Mutating a Minibinder Against a Sel1 Repeat Protein

The starting design is a helical minibinder of 79 residues, set against a Sel1 repeat family protein from Paraburkholderia. The target sequence may represent one domain of that protein. All structures and binding outcomes described here are computed, not measured.

Target sequence: MRRSETRGLNASVRTKRDPTAALALYDRSIRHGHRHVALLRYMDARDLAAPLTQAHHEYAEKIASSLSATDIERILGQAVDRSRQRQRAASNIHADEAA

Starting design: MKEFEKRFEAAEKRLKKRFKELGVKDKELQRKFMAYFRIFGFGTLSQSSDIEVFDKTIEKIYDHIEYLIKVYKEKEKKK

Predicted complex (target, then binder):
């Protein structure tokens, strides 16, 4: 049940670029204390212009300060890859509309 | 989008030069501060609708990074 809700939110972020879904995922990761996943979801939320509060930014800074540079670079690479995948999906939708 | 990507890359190079000016010689610390810049700058490419908003956002991130470096250097002096 909760895994299917999470899968639904992830799909909305990937295919609909839904900032509300990205924020919900970030908030869930904060509540569960999943530091690496939280930072990754923070960056997804930033990428989609989600309405992040100052507390959201401060939590991300706290998590980033607790991680090694290597861990941060790996998570950043994951965020970049996910952003590129979302951009490809958007380009394909626009191409389909033109056809 | 390519214009903003070029500007972001130039901002990264600018920060690397700034490490010398601020006396951050430890490469691991440079990597960590660069990673902070990239995290807080992430999404600026997709959020910015014009060059002024982009540049303003980048300057805010620089100010924050330089503040963090200043805090680090103050701790270093006390040790």
């Amino acid at each position: 049940m909760r895994r299917s809700e999470t899968r639904g939110l992830n799909a909305s972020v990937r295919t609909k670029r839904d900032p509300t879904a990205a924020l919900a995922l970030y908030d869930r990761s904060i509540r569960h204390g999943h530091r690496h996943v939280a930072l990754l979801r923070y960056m997804d939320a930033r990428d989609l212009a989600a309405p992040l509060t100052q507390a959201h930014h401060e939590y991300a800074e706290k998590i980033a300060s607790s991680l090694s540079a290597t861990d941060i670079e790996r998570i950043l690479g994951q965020a970049v890859d996910r952003s590129r995948q979302r951009q490809r999906a958007a380009s394909n939708i626009h191409a389909d509309e033109a056809a | 989008m390519k214009e903003f990507e070029k500007r972001f890359e130039a901002a990264e190079k600018r920060l690397k030069k700034r490490f010398k000016e601020l006396g951050v010689k430890d490469k691991e610390l440079q990597r960590k501060f660069m990673a902070y810049f990239r995290i807080f700058g992430f999404g600026t490419l997709s959020q910015s609708s014009d060059i002024e908003v982009f540049d303003k956002t980048i300057e805010k991130i620089y100010d924050h990074i330089e503040y963090l470096i200043k805090v680090y250097k103050e701790k270093e002096k006390k040790k």

The binder lays its second helix across a mostly helical site. Near one end of the contact, binder R31 forms a salt bridge with target E73 and a hydrogen bond with T70, while binder K32 hydrogen bonds to the target backbone at S65 and L67. In the middle, binder A35, Y36, R38, I39, F40 and F42 meet a largely nonpolar surface that includes target M43, A64, I72, L76 and V80. Farther along, binder S46 and Q47 hydrogen bond to target D47 and the backbone of target R46. From the third helix, binder H64 reaches target E61. Each step mutates the running best, initially this design, and is compared with it.

The first step, R38Q/F40I, comes out far behind in the prediction. Binder R38 originally rests against target L76, and binder F40 lies against target E61 while its backbone hydrogen bonds to target R46. The variant cannot be placed reliably, so its contacts are unknown. Shortening the arginine or trading a flat ring for a branched side chain could each remove useful surface, and the pair does not separate the two effects.

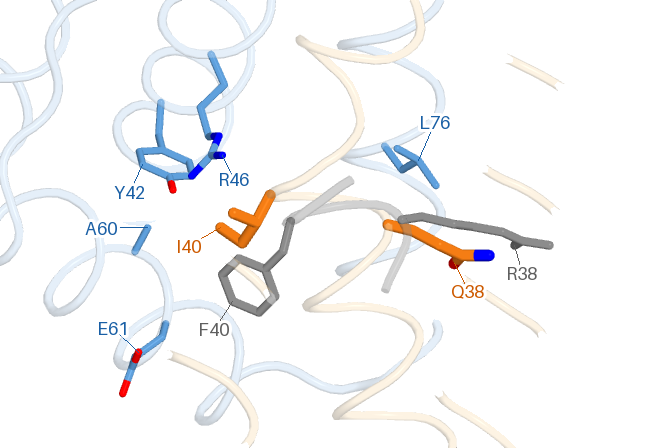
Binder mutations R38Q/F40I near target Y42, R46, A60, E61 and L76, with old side chains in gray, new ones in orange and target residues in blue. Dashes in these pictures mark polar contacts in a single prediction; the text goes by what most predictions agree on, which may be fewer bonds.

I39S is predicted to impair binding severely. The binder's isoleucine sits among target L39, Y42, M43 and I72, in the hydrophobic center of the site, and with serine the model finds no dependable arrangement. A small polar side chain probably leaves this space unfilled and offers a hydroxyl where there are few partners for it.

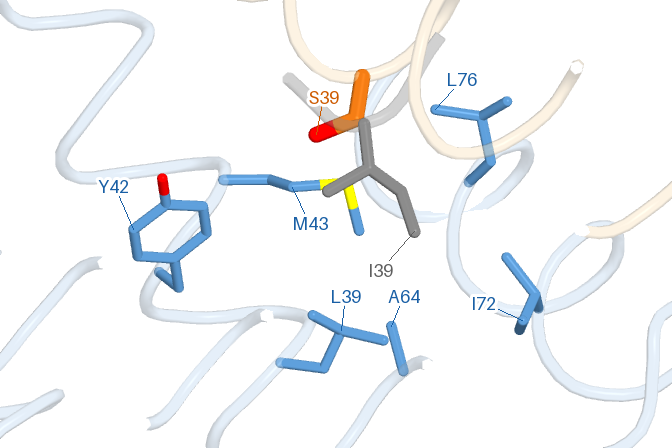
I39S laid onto the earlier design's pose, among target L39, Y42, M43, A64, I72 and L76.

The next step, K32R/F42Y, gives a much poorer predicted binder. Besides its backbone hydrogen bonds, binder K32 touches target S65 and I72, while binder F42 covers target M43, D47, A79 and V80. Both mutations look conservative, yet the variant's position is uncertain. Arginine changes the geometry of the hydrogen bond donors and tyrosine adds a hydroxyl to a mostly nonpolar contact, so either might be responsible.

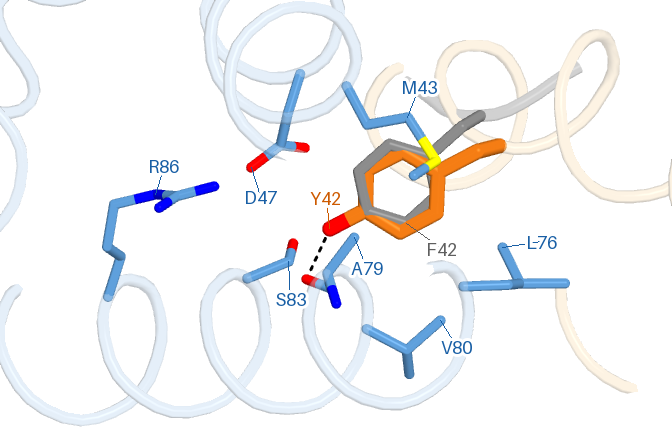
The F42Y mutation with target M43, D47, L76, A79, V80, S83 and R86.

I39L is superior by the score and becomes the running best. The binder's new leucine keeps the contacts with target L39, M43 and I72, though not with Y42. Its neighbors adjust as well: binder F40 gains target A64, binder F42 exchanges target A79 for L76, binder K32 leaves target I72, and binder R38 eases away from target L76. Leucine has the same size as isoleucine but branches farther from the backbone, which may let the helix settle more comfortably into the site.

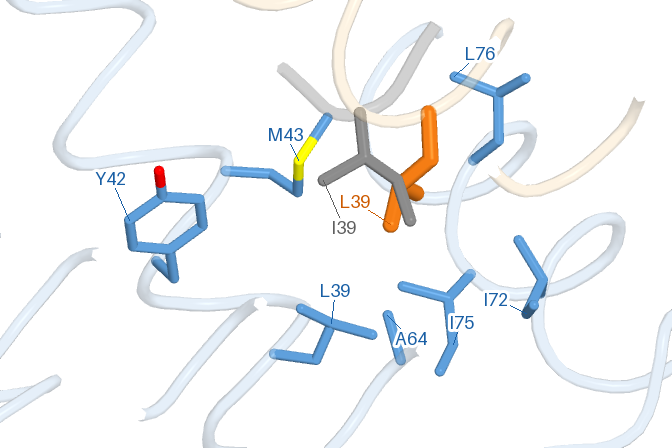
I39L surrounded by target L39, Y42, M43, A64, I72, I75 and L76.

With F40L, the design comes out behind in the prediction. In the running best, the binder's phenylalanine spreads over target Y42, A60, E61 and A64. Leucine loses these contacts and makes only a backbone hydrogen bond to target R46, and binder T44 loses its own bond to that arginine. Gains by binder F42 and Q47, on target A79 and A49 respectively, do not compensate. This patch seems to need the breadth of a ring as well as hydrophobicity.

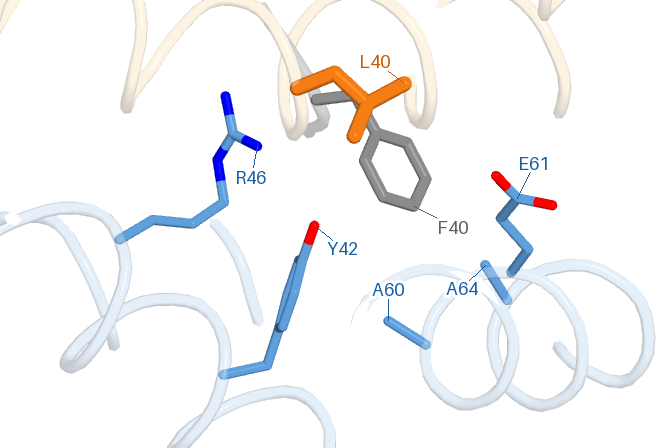
F40L beside target Y42, R46, A60, E61 and A64.

R38W is inferior by the score. The binder's arginine only grazes target L76, whereas tryptophan lies firmly against it, and binder Y36, F42 and Q47 also pick up contacts. However, binder F40 pulls away from target A60 and A64, and binder T44 loses its hydrogen bond to target R46. A closer fit at one position may be shifting the helix at the expense of a more valuable patch.

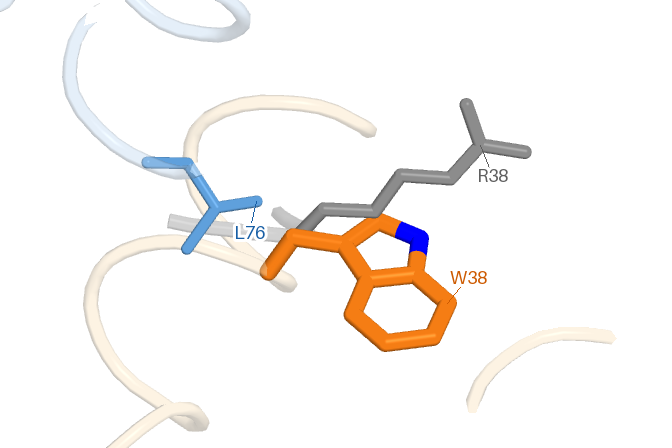
R38W next to target L76.

R38L falls far behind in the prediction. Leucine might seem a natural partner for target L76, but the variant has no well-defined placement. The arginine's faint contact does not explain so large a loss. Its charge or its long, flexible shape may matter in a way that direct contacts do not reveal.

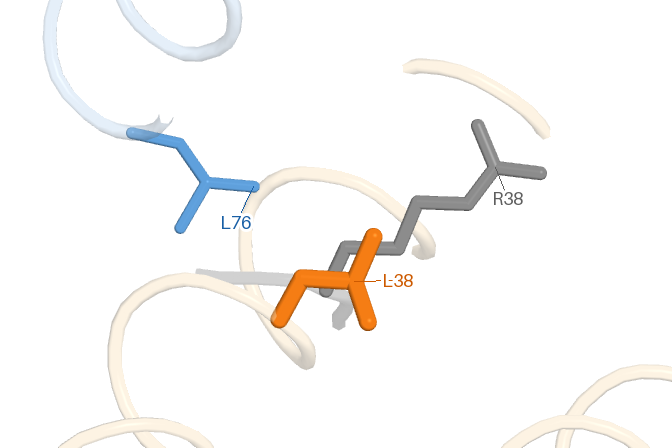
R38L and the nearby target L76.

The step to A35D is predicted to impair binding greatly. Binder A35 holds its methyl group against target I72, and with aspartate the model cannot settle on a complex. The likely difficulty is a larger, charged group pressed against a hydrophobic side chain, with the like charge of target E73 close by.

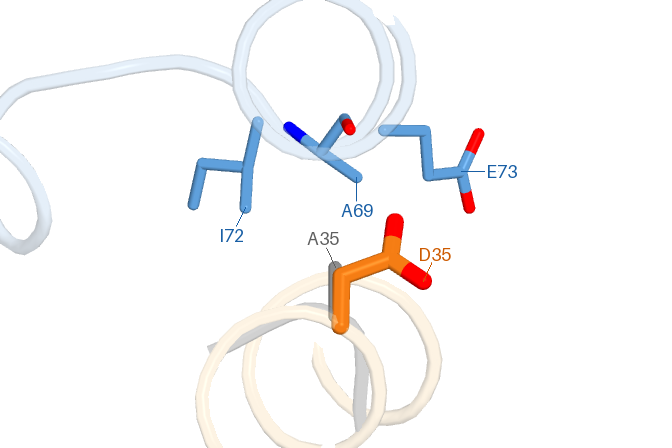
A35D overlaid on the earlier design's pose, with target A69, I72 and E73.

T44P leaves the prediction essentially unchanged and is not carried forward. The binder's threonine hydrogen bonds to target R46, while proline simply rests against that residue. Proline often disrupts helices, but it appears to be tolerated here, and the hydrogen bond seems to be replaceable.

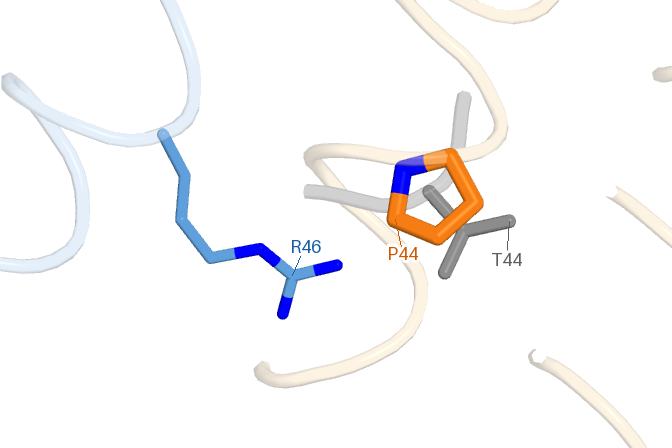
T44P alongside target R46.

K32Y/F40D is far inferior by the score, and no trustworthy complex emerges. Binder K32 has been bonding to the target backbone at S65 and L67 and touching A69, and tyrosine lacks the flexible, charged tip that does this bonding. Aspartate at binder position 40 removes the ring from target Y42, A60, E61 and A64 and would bring a negative charge near E61. Both mutations are plausible causes.

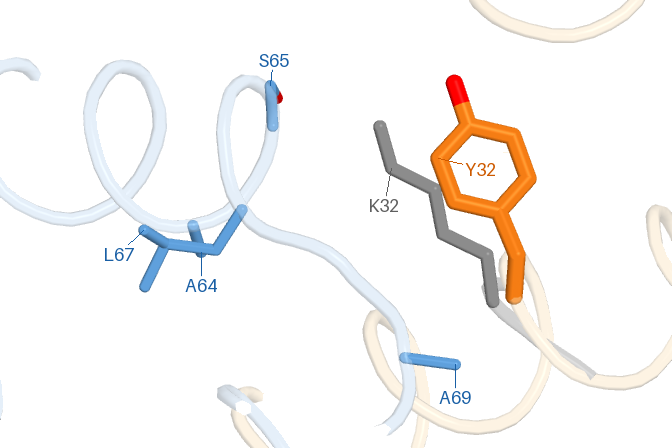
K32Y placed on the earlier design's pose, near target A64, S65, L67 and A69.

R31I/K32E likewise yields a much poorer predicted binder, with no reliable placement. Isoleucine cannot reproduce the salt bridge from binder R31 to target E73 or its hydrogen bond to T70. Glutamate cannot donate hydrogen bonds to the target backbone as binder K32 does. Together the mutations probably undo the polar attachment at this end, though their separate costs are unknown.

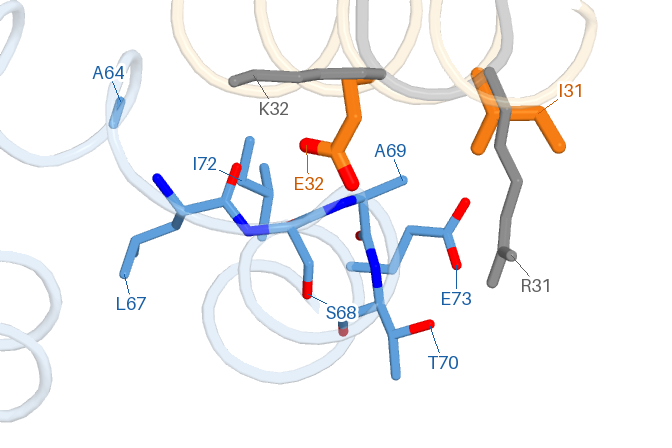
R31I/K32E superimposed on the earlier design's pose, with target A64, L67, S68, A69, T70, I72 and E73.

T57E comes out ahead in the prediction and joins I39L in the running best. This position lies in the binder's third helix, and neither threonine nor glutamate makes a persistent contact with the target, so the interface does not explain the gain. Glutamate generally suits a helix better than threonine does, and an effect on the binder's own fold is one possibility.

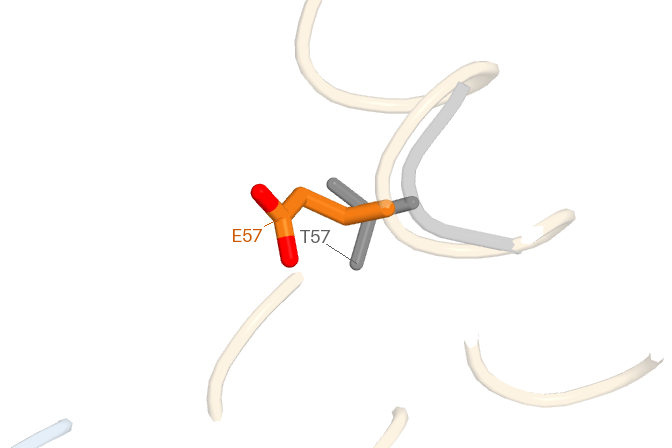
T57E on the binder, with no target residue close enough to be drawn.

R38Y/L68I is predicted to impair binding by a wide margin. Tyrosine makes fuller contact with target L76 than arginine does, while isoleucine gives up the light touch of binder L68 on target S65. Binder Y36 gains contacts and the backbone of F40 bonds to target R46, but binder L39 and F42 both lose target L76, and F40 loses target A64. As with tryptophan, a ring at position 38 may displace more useful contacts, although L68I could share the blame.

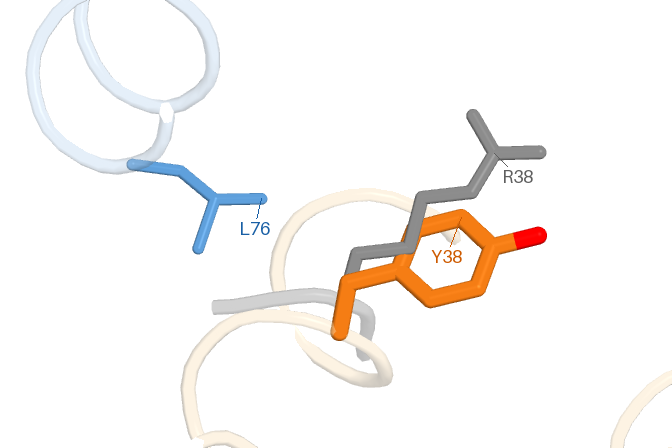
The R38Y mutation beside target L76.

R31W scores about level with the running best and is not kept. The salt bridge to target E73 and the hydrogen bond to T70 disappear, but tryptophan lies across target A69, T70 and E73 and hydrogen bonds to E73. Binder A35 also gains a contact with target A69 as binder K32 loses one. The positive charge at position 31 thus seems dispensable when a broad side chain with a hydrogen bond donor takes its place.

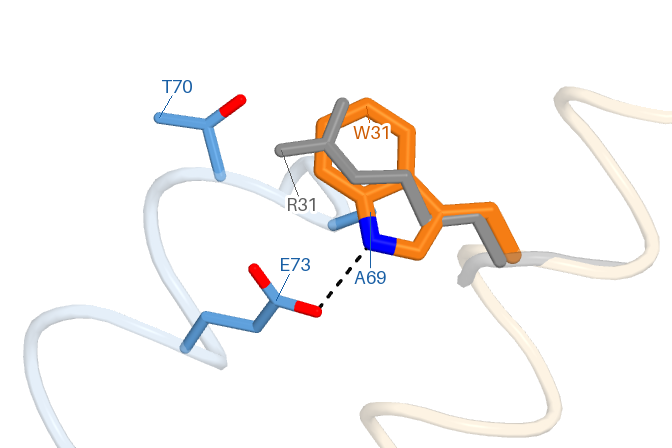
R31W with target A69, T70 and E73.

G43V/H64K gives a better predicted binder, and both mutations enter the running best. Binder G43 scarcely reaches target M43 and R46, whereas valine makes solid contact with both. At binder position 64, histidine brushes target E61 and S65, and lysine brushes only E61. The gain comes despite the loss of the hydrogen bond from binder T44 to target R46. Filling the gap beside the glycine is an appealing explanation, but lysine's charge near target E61 may also help, and neither mutation is tested alone.

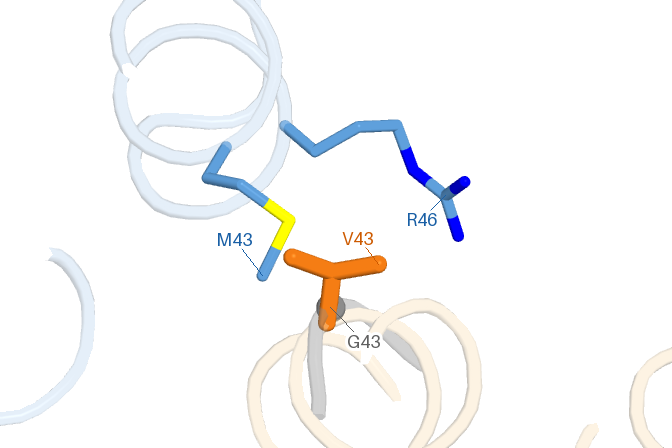
The G43V mutation next to target M43 and R46.

With L39D, the design drops far behind in the prediction and can no longer be positioned with confidence. The binder's leucine is by now enclosed by target L39, M43, I72 and L76. Aspartate is similar in shape, but burying its charge among these side chains should be costly. Together with the serine result, this suggests that the pocket needs a substantial nonpolar occupant.

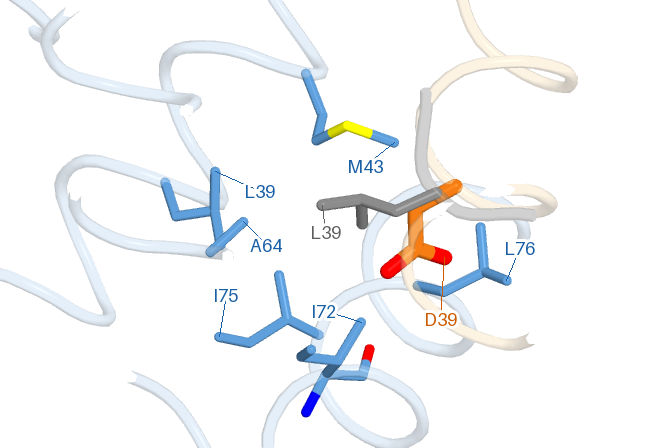
L39D set onto the earlier design's pose, among target L39, M43, A64, I72, I75 and L76.

Y36W/F42Y is much inferior by the score. Tryptophan keeps the contacts of binder Y36 with target A64 and S65 and adds E61. Tyrosine at binder position 42 stays against target L76 and V80 and turns the contact with S83 into a hydrogen bond. Elsewhere, binder Q47 loses its packing against target R46, and binder L68 leaves target S65. These modest changes do not clearly explain the large drop. F42Y has now appeared in two unfavorable pairs, which makes it suspect without isolating it.

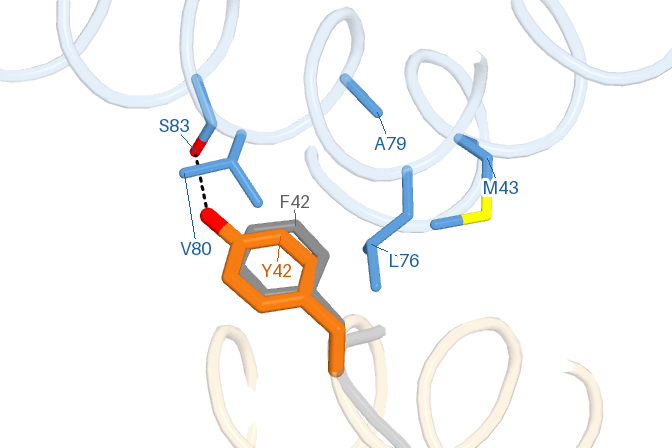
The F42Y mutation with target M43, L76, A79, V80 and S83.

The best design overall carries I39L/G43V/T57E/H64K. It is a far better predicted binder than the starting design, and its interface is modelled with confidence.

Final design: MKEFEKRFEAAEKRLKKRFKELGVKDKELQRKFMAYFRLFGFVTLSQSSDIEVFDKEIEKIYDKIEYLIKVYKEKEKKK

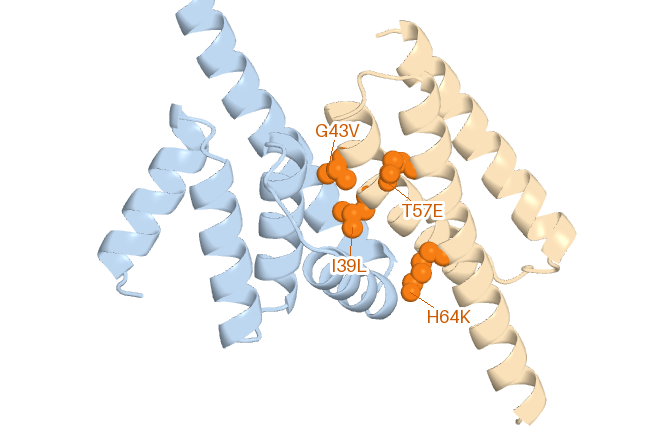
The whole final complex, with the target in pale blue, the binder in pale orange and the side chains that differ from the start as orange spheres.

For this target, the predictions favor a helix with a closely fitted hydrophobic center. Binder position 39 does best with leucine, facing target L39, M43, I72 and L76, and position 40 with phenylalanine, spanning target Y42, A60, E61 and A64. A small alanine at 35 suits target I72. Phenylalanine at 42 covers target L76, V80 and S83, and tyrosine at 36 lies against target A64 and S65, although neither position is varied alone. Valine at 43, against target M43 and R46, is favored in combination with lysine at 64.

Polar contacts flank this center. The favored design keeps binder K32 for the target backbone at S65 and L67, and binder S46 and Q47 for the region around target D47. Binder position 31 accepts either arginine or tryptophan as a partner for target E73. Arginine at 38 and glutamate at 57 are preferred despite making little or no contact. The predictions argue against aspartate at 35 or 39, serine at 39, leucine at 40, and leucine or tryptophan at 38, and more tentatively against tyrosine at 38 or 42. Added contacts at the edge appear to be a poor trade when they loosen the center.